Target, 2-C-methyl-D-erythritol 4-phosphate cytidylyltransferase from the PVC group: MFNGHKVGALLLMGGRGERFCSQVPKQFALLGGKPLYRYALHTFLQTGFFDQIVLVCHPDWMEMVRGEEGVCVVEGGATRQKSSFLGVAAFSPMPDFVLIHDAVRPFVTKEIVERNLHAVIAGGAVDTCIPSADTLVFAPGKEKVQSIPNREDFLRGQTPQTFRLSWLLEAQNKAEQEGICNASDDCHLLLNAGFPVSVVRGSEENIKVTVDFDLVIAEALMQNRQISC

Starting nanobody, numbered sequentially along the chain: QVQLQESGGGLVQPGGSLRLSCAASGFTSSIVNMRWYRQAPGEEREFVAFIRIKNDRTNYADSVKGRFTISRDNGKNTLYLQMNSLKPEDTAVYFCVAFVYFGGLSWGQGTQVTVSS

Folding the sequences together gives this model.
């Protein structure tokens, strides 16, 4: 419950596991002796806001999350878009709002969660974003720069992304009927269905761990947070 | 795509039993899970029970645990709700609901259950 509303969290564990040095999928790579996915899961449990938490896990890795307490584990699909749908389908009862988060973003905070939940109640769909420190370049085909937009007009998308459940279901259905089958996020689907999407501030520390170097950064961030002077 | 027809509602005394049925038709292979919801007069719809088609995993509202049982007949595309030890608080319209691939939620028309002496 959050401000009298039923809320669910959906943690997307990822599809195929690209190997890290340890030959496990990145969501199971160890950070401070714990799998990456447990950091975000712990944050969600500690908020006390979520009536249900669903983990969406690739079939090959279901055994690694069996017995995880306080959550419902379900098998994912072939794409992130399908996995998001299957995760939503697993809620019982259906919540009013669903917060969707990538398991490879271990440093989501209670404040980011609160911003998402306040904004979704007011606006129906929310994207967590930060400004870009770098110049953005438009280069279709990735070999020549075609234009350089004003970066102040653009934001970098993160997760969580949070939605009124009825809007998300309608958007997911419309996307599938229109042959959109591999969208990179759910906010794209909401815009395609004609729903507005609000922005809340994320954090530069809310990194996505995708390659081995990101794990080095994550280790440093974890140590810095533990060592407060 | 999916049509739902509830039956088995009626008037029953406190402590009695009823069995609700829901016949599913149309593109039933697209159903991911099925549910029962109920709505008392002047109130919002309330979750009652859930069953996942793939593995028959169930979940229940706290108010009905131990008294109600959701089940299905694989051969007949029929969902059931066995309601035992009925109380006046169980008086509501009961809705069968299917969660459908690329269709979201499909709702039945509802069946009235009245528990009174």
């Amino acid at each position: 419950m959050f401000n009298g509303h039923k809320v669910g969290a959906l943690l997307l564990m990822g599809g195929r596991g690209e190997r890290f040095c340890s030959q496990v999928p990145k969501q199971f790579a160890l950070l401070g002796g714990k799998p990456l996915y447990r950091y975000a899961l712990h944050t969600f449990l500690q908020t006390g806001f979520f009536d249900q938490i669903v983990l969406v896990c690739h079939p090959d890795w279901m055994e690694m999350v069996r017995g995880e307490e306080g959550v419902c584990v379900v098998e994912g699909g072939a794409t992130r878009q399908k996995s998001s749908f299957l995760g939503v389908a697993a809620f019982s009862p259906m919540p009013d709002f669903v917060l969707i988060h990538d398991a490879v973003r271990p440093f989501v905070t209670k404040e980011i969660v609160e911003r998402n939940l306040h904004a979704v109640i007011a606006g129906g769909a929310v994207d967590t974003c930060i400004p870009s420190a770098d110049t953005l370049v438009f280069a279709p085909g990735k070999e020549k720069v075609q234009s350089i937009p004003n970066r102040e007009d653009f934001l970098r998308g993160q997760t969580p992304q949070t939605f009124r459940l009825s809007w998300l279901l309608e958007a997911q259905n419309k996307a599938e009927q229109e042959g959109i089958c591999n969208a990179s996020d759910d906010c794209h689907l909401l815009l395609n269905a004609g729903f507005p999407v609000s922005v809340v501030r994320g954090s530069e520390e809310n990194i996505k761990v995708t390659v081995d170097f990101d794990l080095v950064i994550a280790e440093a961030l974890m140590q810095n947070r533990q060592i407060s002077c | 795509q999916v049509q739902l027809q509830e039956s088995g509602g009626g008037l029953v005394q406190p402590g009695g039993s009823l069995r609700l049925s829901c016949a599913a038709s149309g593109f039933t292979s697209s159903i991911v899970n099925m549910r029962w919801y109920r709505q008392a007069p002047g109130e919002e719809r309330e979750f009652v029970a859930f069953i996942r088609i793939k593995n028959d995993r169930t979940n229940y509202a706290d108010s009905v645990k131990g008294r109600f049982t959701i089940s299905r007949d694989n051969g007949k595309n029929t969902l059931y709700l066995q309601m035992n030890s009925l109380k006046p608080e169980d008086t509501a319209v009961y809705f069968c609901v299917a969660f459908v691939y690329f269709g979201g939620l499909s709702w039945g028309q509802g069946t009235q259950v009245t528990v009174s002496s």

Every structure described here, and every gain, loss or neutral effect, was estimated by computation rather than measured.

## Round 1

We begin with the binder edits Arg35→Lys/Phe99→Leu, which were predicted to be severely damaging. Arg35, in CDR1, had hydrogen-bonded to the backbone of target Ala89 and Phe91 and rested against Met94. Phe99, in CDR3, had covered a hydrophobic target patch of Phe85, Val88, Ala89, Met94 and Leu169. Lysine offers fewer hydrogen-bonding options than arginine, and leucine less surface than phenylalanine. But the variant could not be placed reliably, and neither edit could be blamed alone. The starting design remained the incumbent, our best so far.

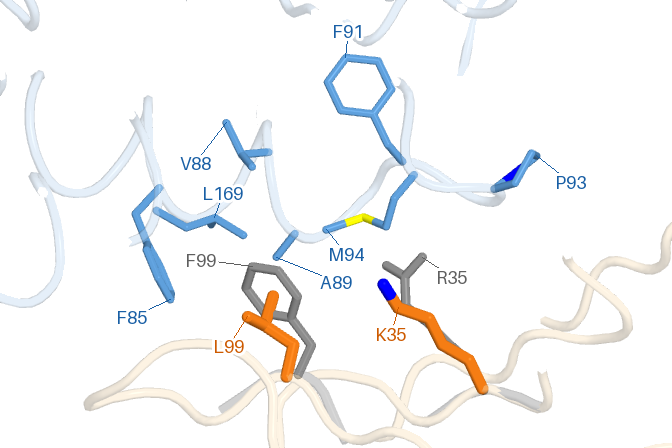
Phe99→Leu/Arg35→Lys overlaid on the earlier pose near target Phe85, Ala89 and Met94, with old side chains gray, new ones orange and target residues blue. Each close-up shows one of several predicted models, with close polar atoms joined by dashes; the discussion ignores those that don't recur across predictions.

## Round 2

Asn33→Ser/Asn59→Phe/Phe99→Tyr/Gly103→Asn was also predicted to be highly damaging, and gave no dependable binding arrangement. In the incumbent, Asn33 hydrogen-bonded to the backbone of target Ala89, Asn59 to target Ser92, and the Gly103 backbone to target Asn173. A phenylalanine side chain at 59 cannot make such bonds, which was one possible cost among several.

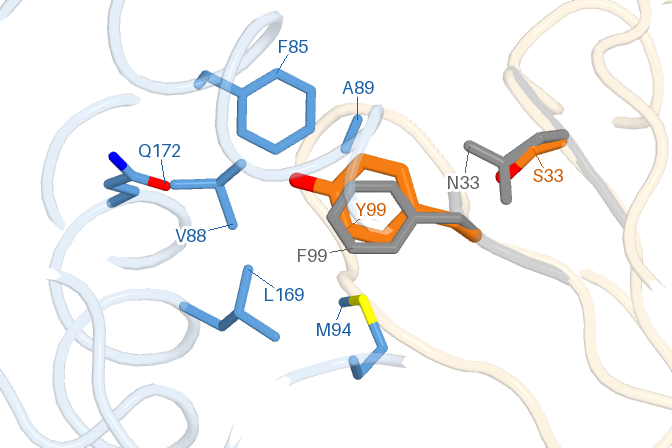
Phe99→Tyr/Asn33→Ser superimposed on the earlier pose, beside target Phe85, Ala89 and Leu169.

## Round 3

For Phe50→Trp/Phe99→Val/Tyr101→Phe/Gly104→Ser, the prediction was again strongly damaging. Phe50 had lain against target Ser92 and Tyr101 against target Phe85, while Gly104 only grazed target Asn173. Valine may have been too short for the hydrophobic patch, or tryptophan too bulky, but the modelled complex was too uncertain to tell.

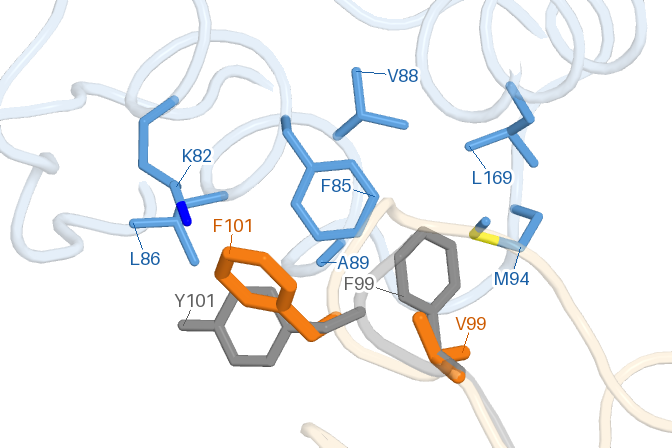
Phe99→Val/Tyr101→Phe laid onto the earlier pose, with target Lys82, Phe85 and Met94.

## Round 4

Ser29→Asp/Phe102→Pro was predicted to be strongly advantageous. Binder position 29 had no lasting contact before or after, and proline at 102 leaned on target Glu176 just as phenylalanine had. The new contacts came next door, where binder Tyr101 now pressed against Glu176 and hydrogen-bonded to it. Proline restricts the backbone and may have shaped CDR3 to present that tyrosine, although the edits were not tested separately. Both entered the new incumbent.

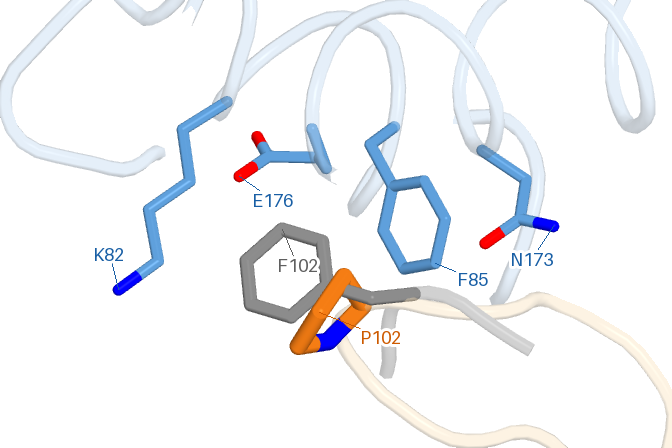
Phe102→Pro with target Lys82, Phe85, Asn173 and Glu176.

## Round 5

On its own, Tyr101→Phe was predicted to be damaging. The ring still met target Lys82, Phe85 and Glu176, but removing the hydroxyl removed the hydrogen bond to Glu176. An added contact between binder Leu105 and target Met94 did not compensate. This suggested that donating a hydrogen bond to the glutamate mattered, and tyrosine stayed.

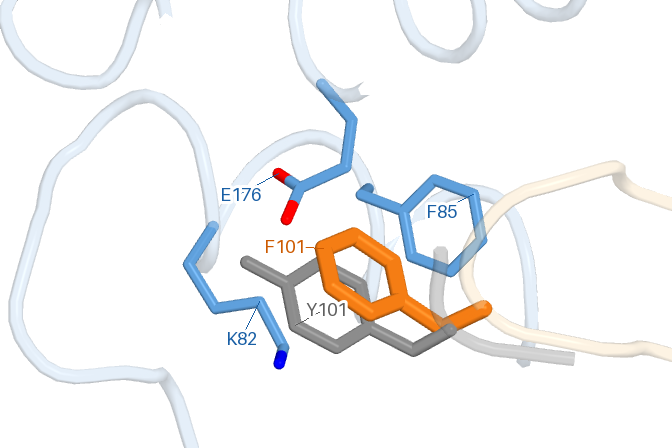
Tyr101→Phe beside target Lys82, Phe85 and Glu176.

## Round 6

Next came Phe99→Ile, likewise predicted to be damaging. Isoleucine kept contact with target Phe85 and Ala89 but lost Val88, Met94 and Leu169, even as binder Tyr37 and Leu105 picked up packing against Met94. Hydrophobicity alone was apparently insufficient: a side chain that branches close to the backbone may have had the wrong shape to reach across this patch.

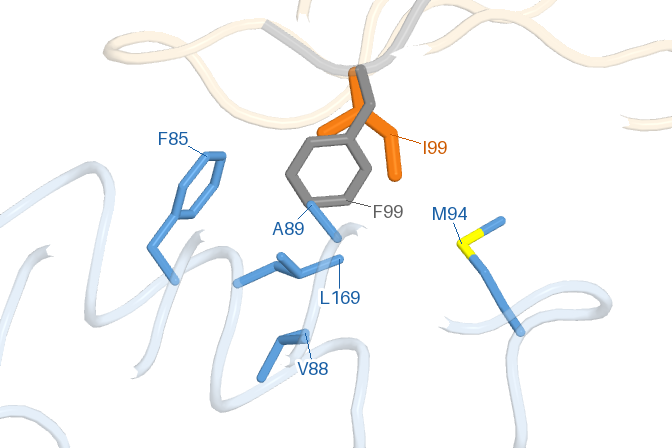
Phe99→Ile among target Phe85, Val88, Ala89, Met94 and Leu169.

## Round 7

The pair Arg52→Thr/Phe99→Gly came out as severely damaging in the prediction, and the nanobody sat differently on the target. Arg52, in CDR2, had brushed target Val74, whereas Thr52 lay against target Glu176. Gly99 left the hydrophobic patch and only skimmed target Asn173. Losing the side chain at 99 plausibly removed an anchor, though the threonine may have contributed.

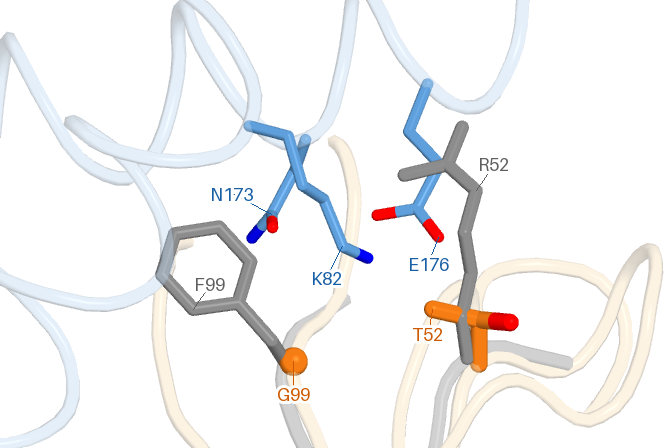
Phe99→Gly/Arg52→Thr with the old binder laid onto the new pose, near target Lys82, Asn173 and Glu176.

## Round 8

Asn59→Gln/Tyr101→Pro was predicted to be very damaging, leaving no trustworthy placement. Asn59 had hydrogen-bonded to both the backbone and side chain of target Ser92, a geometry that glutamine's extra carbon could upset. Proline at 101 could supply neither the ring that met target Lys82 and Phe85 nor the hydroxyl that reached Glu176. Either loss might have mattered.

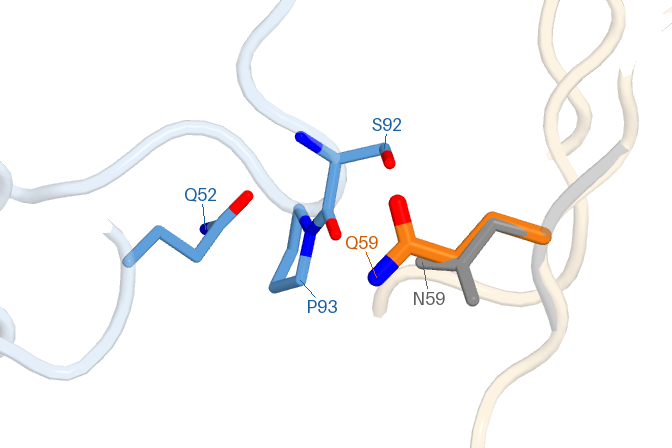
Asn59→Gln overlaid on the earlier pose, with target Gln52, Ser92 and Pro93.

## Round 9

Together, Arg35→Glu/Phe50→Val/Gly103→Asn/Leu105→Trp were predicted to be heavily damaging. With no reliable complex, we can reason only from the old contacts. Glutamate could not replace Arg35 as a donor to the target backbone, and valine offered less surface to target Ser92. The larger residues at 103 and 105 might also have crowded target Asn173 and Leu169, respectively.

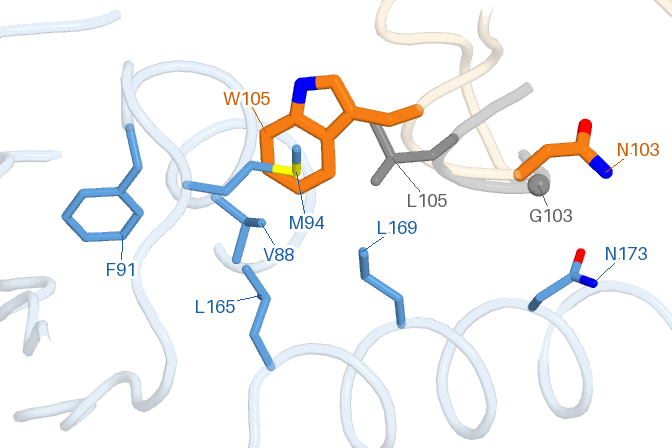
Leu105→Trp/Gly103→Asn with target Met94, Leu169 and Asn173.

## Round 10

With Arg35→Lys/Phe99→Trp/Tyr101→Phe/Leu105→Asn, the predicted effect was severely damaging, and the binding arrangement was unresolved. The set repeated the unfavorable removal of the Tyr101 hydroxyl and altered the arginine that gripped the target backbone. It also enlarged the ring at 99 and put a polar amide where Leu105 had met target Leu169. Their shares of the loss could not be separated.

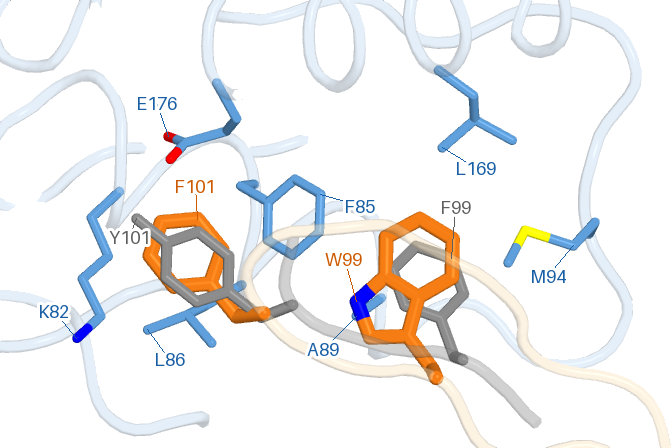
Phe99→Trp/Tyr101→Phe near target Phe85, Met94, Leu169 and Glu176.

## Round 11

Arg52→Tyr/Pro102→Tyr was predicted to be strongly damaging. The contacts explained little: position 52 lost only a glancing touch on target Val74, and Tyr102 still lay against target Glu176. The result fitted the idea that proline helped through loop shape, but the edit at 52 left that unproven.

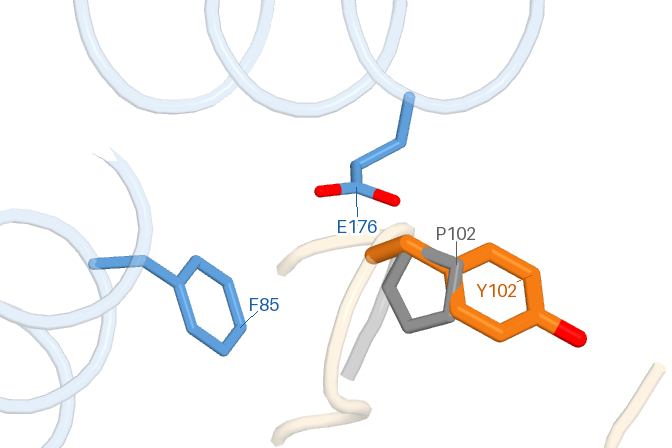
Pro102→Tyr beside target Phe85 and Glu176.

## Round 12

The single edit Gly103→Pro was predicted to be advantageous. In the incumbent, glycine had scarcely reached target Phe85 and Asn173. Proline settled against both, as well as target Gln172, and its backbone hydrogen-bonded to Asn173. Elsewhere, binder Val32 gained contact with target Phe85, and binder Tyr37 and Leu105 packed against target Met94. The compact ring probably filled spare room while stiffening the loop, and it was carried forward.

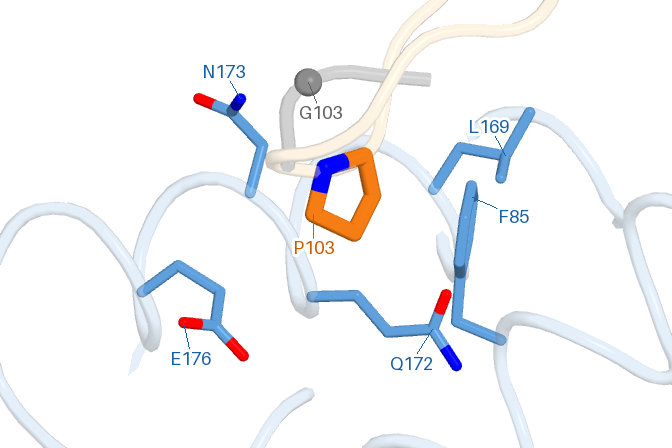
Gly103→Pro among target Phe85, Leu169, Gln172 and Asn173.

## Round 13

Asn33→Arg, alone, was predicted to be severely damaging. Asn33 had made a hydrogen bond to the backbone of target Ala89, and with arginine the nanobody found no convincing position. Since arginine can also donate hydrogen bonds, the likely problem was its length or charge so close to the target helix.

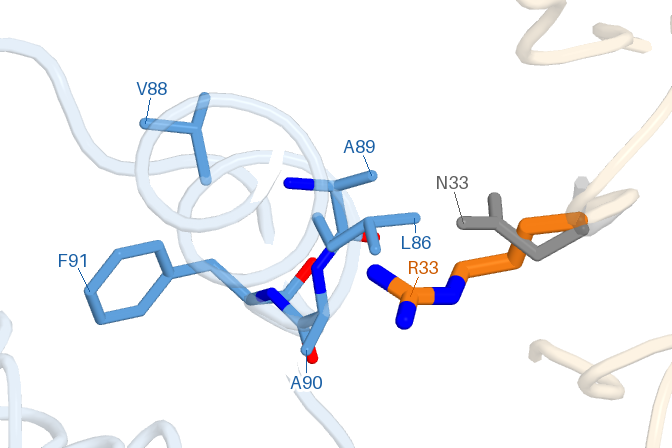
Asn33→Arg superimposed on the earlier pose, near target Leu86, Ala89 and Ala90.

## Round 14

At the same position, Asn33→Ser was predicted to be tolerated, with essentially no change. Serine preserved the bond to the backbone of target Ala89, suggesting that a small polar residue was enough. Binder Val32, Phe50 and Arg52 gained contacts with target Ala89, Ala90 and Val74, respectively, but without a net benefit. The incumbent kept its asparagine.

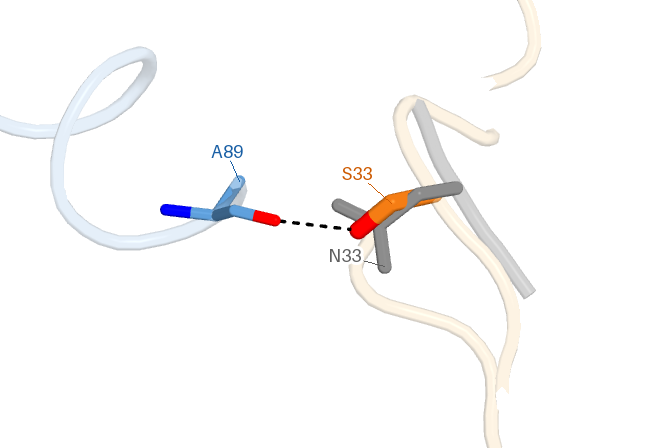
Asn33→Ser beside target Ala89.

## Round 15

The prediction for Arg52→Met/Lys54→Ser/Phe99→Ile/Pro103→Gly was highly damaging. Met52 met target Ala90, but Ser54 gave up the salt bridge to target Glu75. Ile99 lost target Phe85 and Leu169, and Gly103 kept the backbone bond to target Asn173 without proline's packing. Binder Tyr37 also let go of target Met94. Several losses probably added up, consistent with the earlier single edits at 99 and 103.

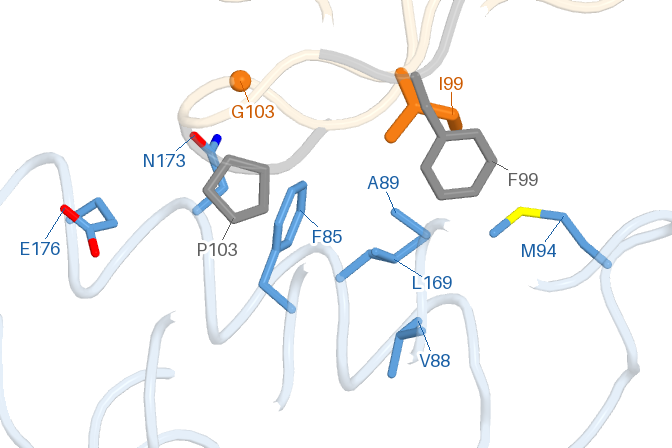
Phe99→Ile/Pro103→Gly with target Phe85, Met94, Leu169 and Asn173.

## Round 16

Asn33→Ser/Phe99→Leu/Val100→Thr/Gly104→Arg was predicted to be advantageous, and all four edits joined the incumbent. Ser33 held the bond to target Ala89, while Leu99 retained target Phe85, Ala89 and Leu169 but not Met94. Thr100, like valine, only grazed target Phe85, and position 104 still had no steady partner.

Binder Arg35 gained a hydrogen bond to the backbone of target Ser92, while binder Asn59 lost its own, and Pro103 lost its bond to target Asn173. Binder Phe50 and Arg52 added packing against target Ala90 and Val74. These exchanges singled out no edit as the cause. They did show that leucine could be accommodated at 99, casting suspicion on Arg35→Lys in round 1, albeit in a different background.

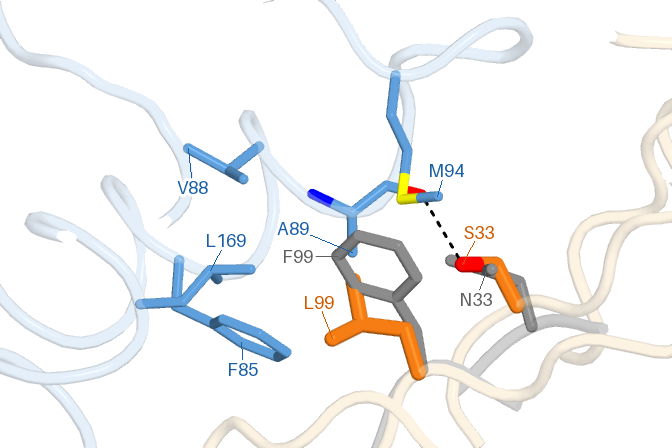
Phe99→Leu/Asn33→Ser among target Phe85, Ala89, Met94 and Leu169.

## Round 17

Phe50→His/Thr100→Ser/Pro103→Tyr/Leu105→Tyr was predicted to be very damaging, and yielded no credible complex. Phe50 had lain along target Ala90, Phe91 and Ser92, while Thr100 made little contact. Pro103 had fitted against target Phe85, Leu169, Gln172 and Asn173, and Leu105 against target Met94 and Leu169. Two tyrosines may have overfilled that surface, and the more polar histidine may have packed less well.

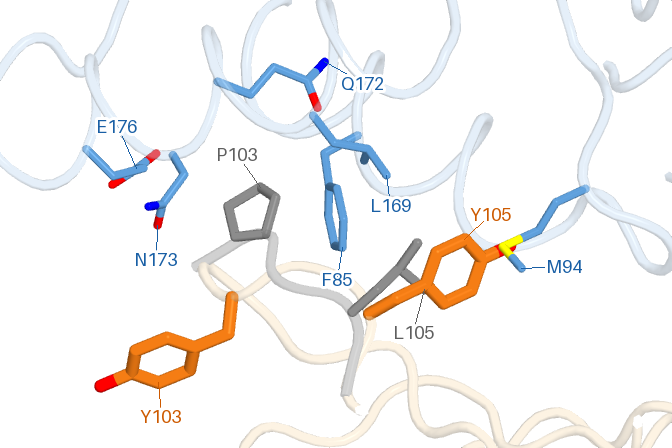
Pro103→Tyr/Leu105→Tyr laid onto the earlier pose, near target Phe85, Met94, Leu169 and Asn173.

## What the predictions favored

The best design overall came from round 16, and was predicted to be far better than the start. It carried Ser29→Asp/Asn33→Ser/Phe99→Leu/Val100→Thr/Phe102→Pro/Gly103→Pro/Gly104→Arg.

Final sequence: QVQLQESGGGLVQPGGSLRLSCAASGFTDSIVSMRWYRQAPGEEREFVAFIRIKNDRTNYADSVKGRFTISRDNGKNTLYLQMNSLKPEDTAVYFCVALTYPPRLSWGQGTQVTVSS

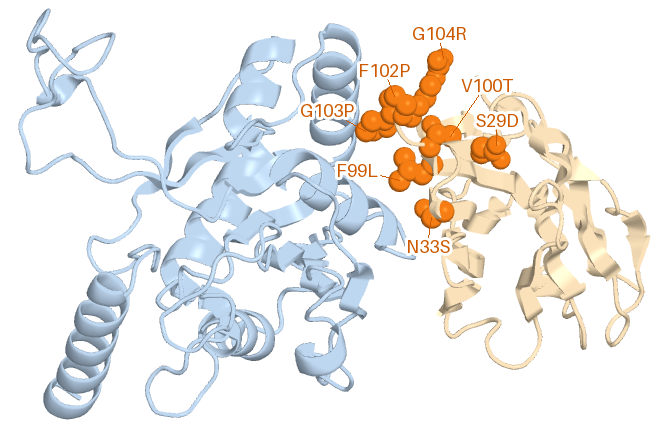
The whole final complex, with the target pale blue, the binder pale orange and side chains that differ from the start as orange spheres.

Against the target's helices, the predictions favored a compact, largely hydrophobic CDR3. That meant leucine or phenylalanine at 99 to span target Phe85, Ala89 and Leu169, tyrosine at 101 to hydrogen-bond with target Glu176, and proline at 103. Proline at 102 and leucine at 105 belonged to the same surface, though neither was tested alone.

Along target residues 89 to 94, they favored hydrogen bonds, mostly to the backbone, from a small polar residue at binder position 33 and from Arg35, Tyr37 and Asn59. Binder Phe47 and Phe50 supplied the packing alongside, and Lys54 paired with target Glu75.

The clearest things to avoid were arginine at 33, isoleucine at 99 and loss of the hydroxyl at 101. On the weaker evidence of combined edits, the predictions also favored keeping Arg35, retaining a substantial side chain at 99, and leaving bulky aromatics out of positions 102, 103 and 105.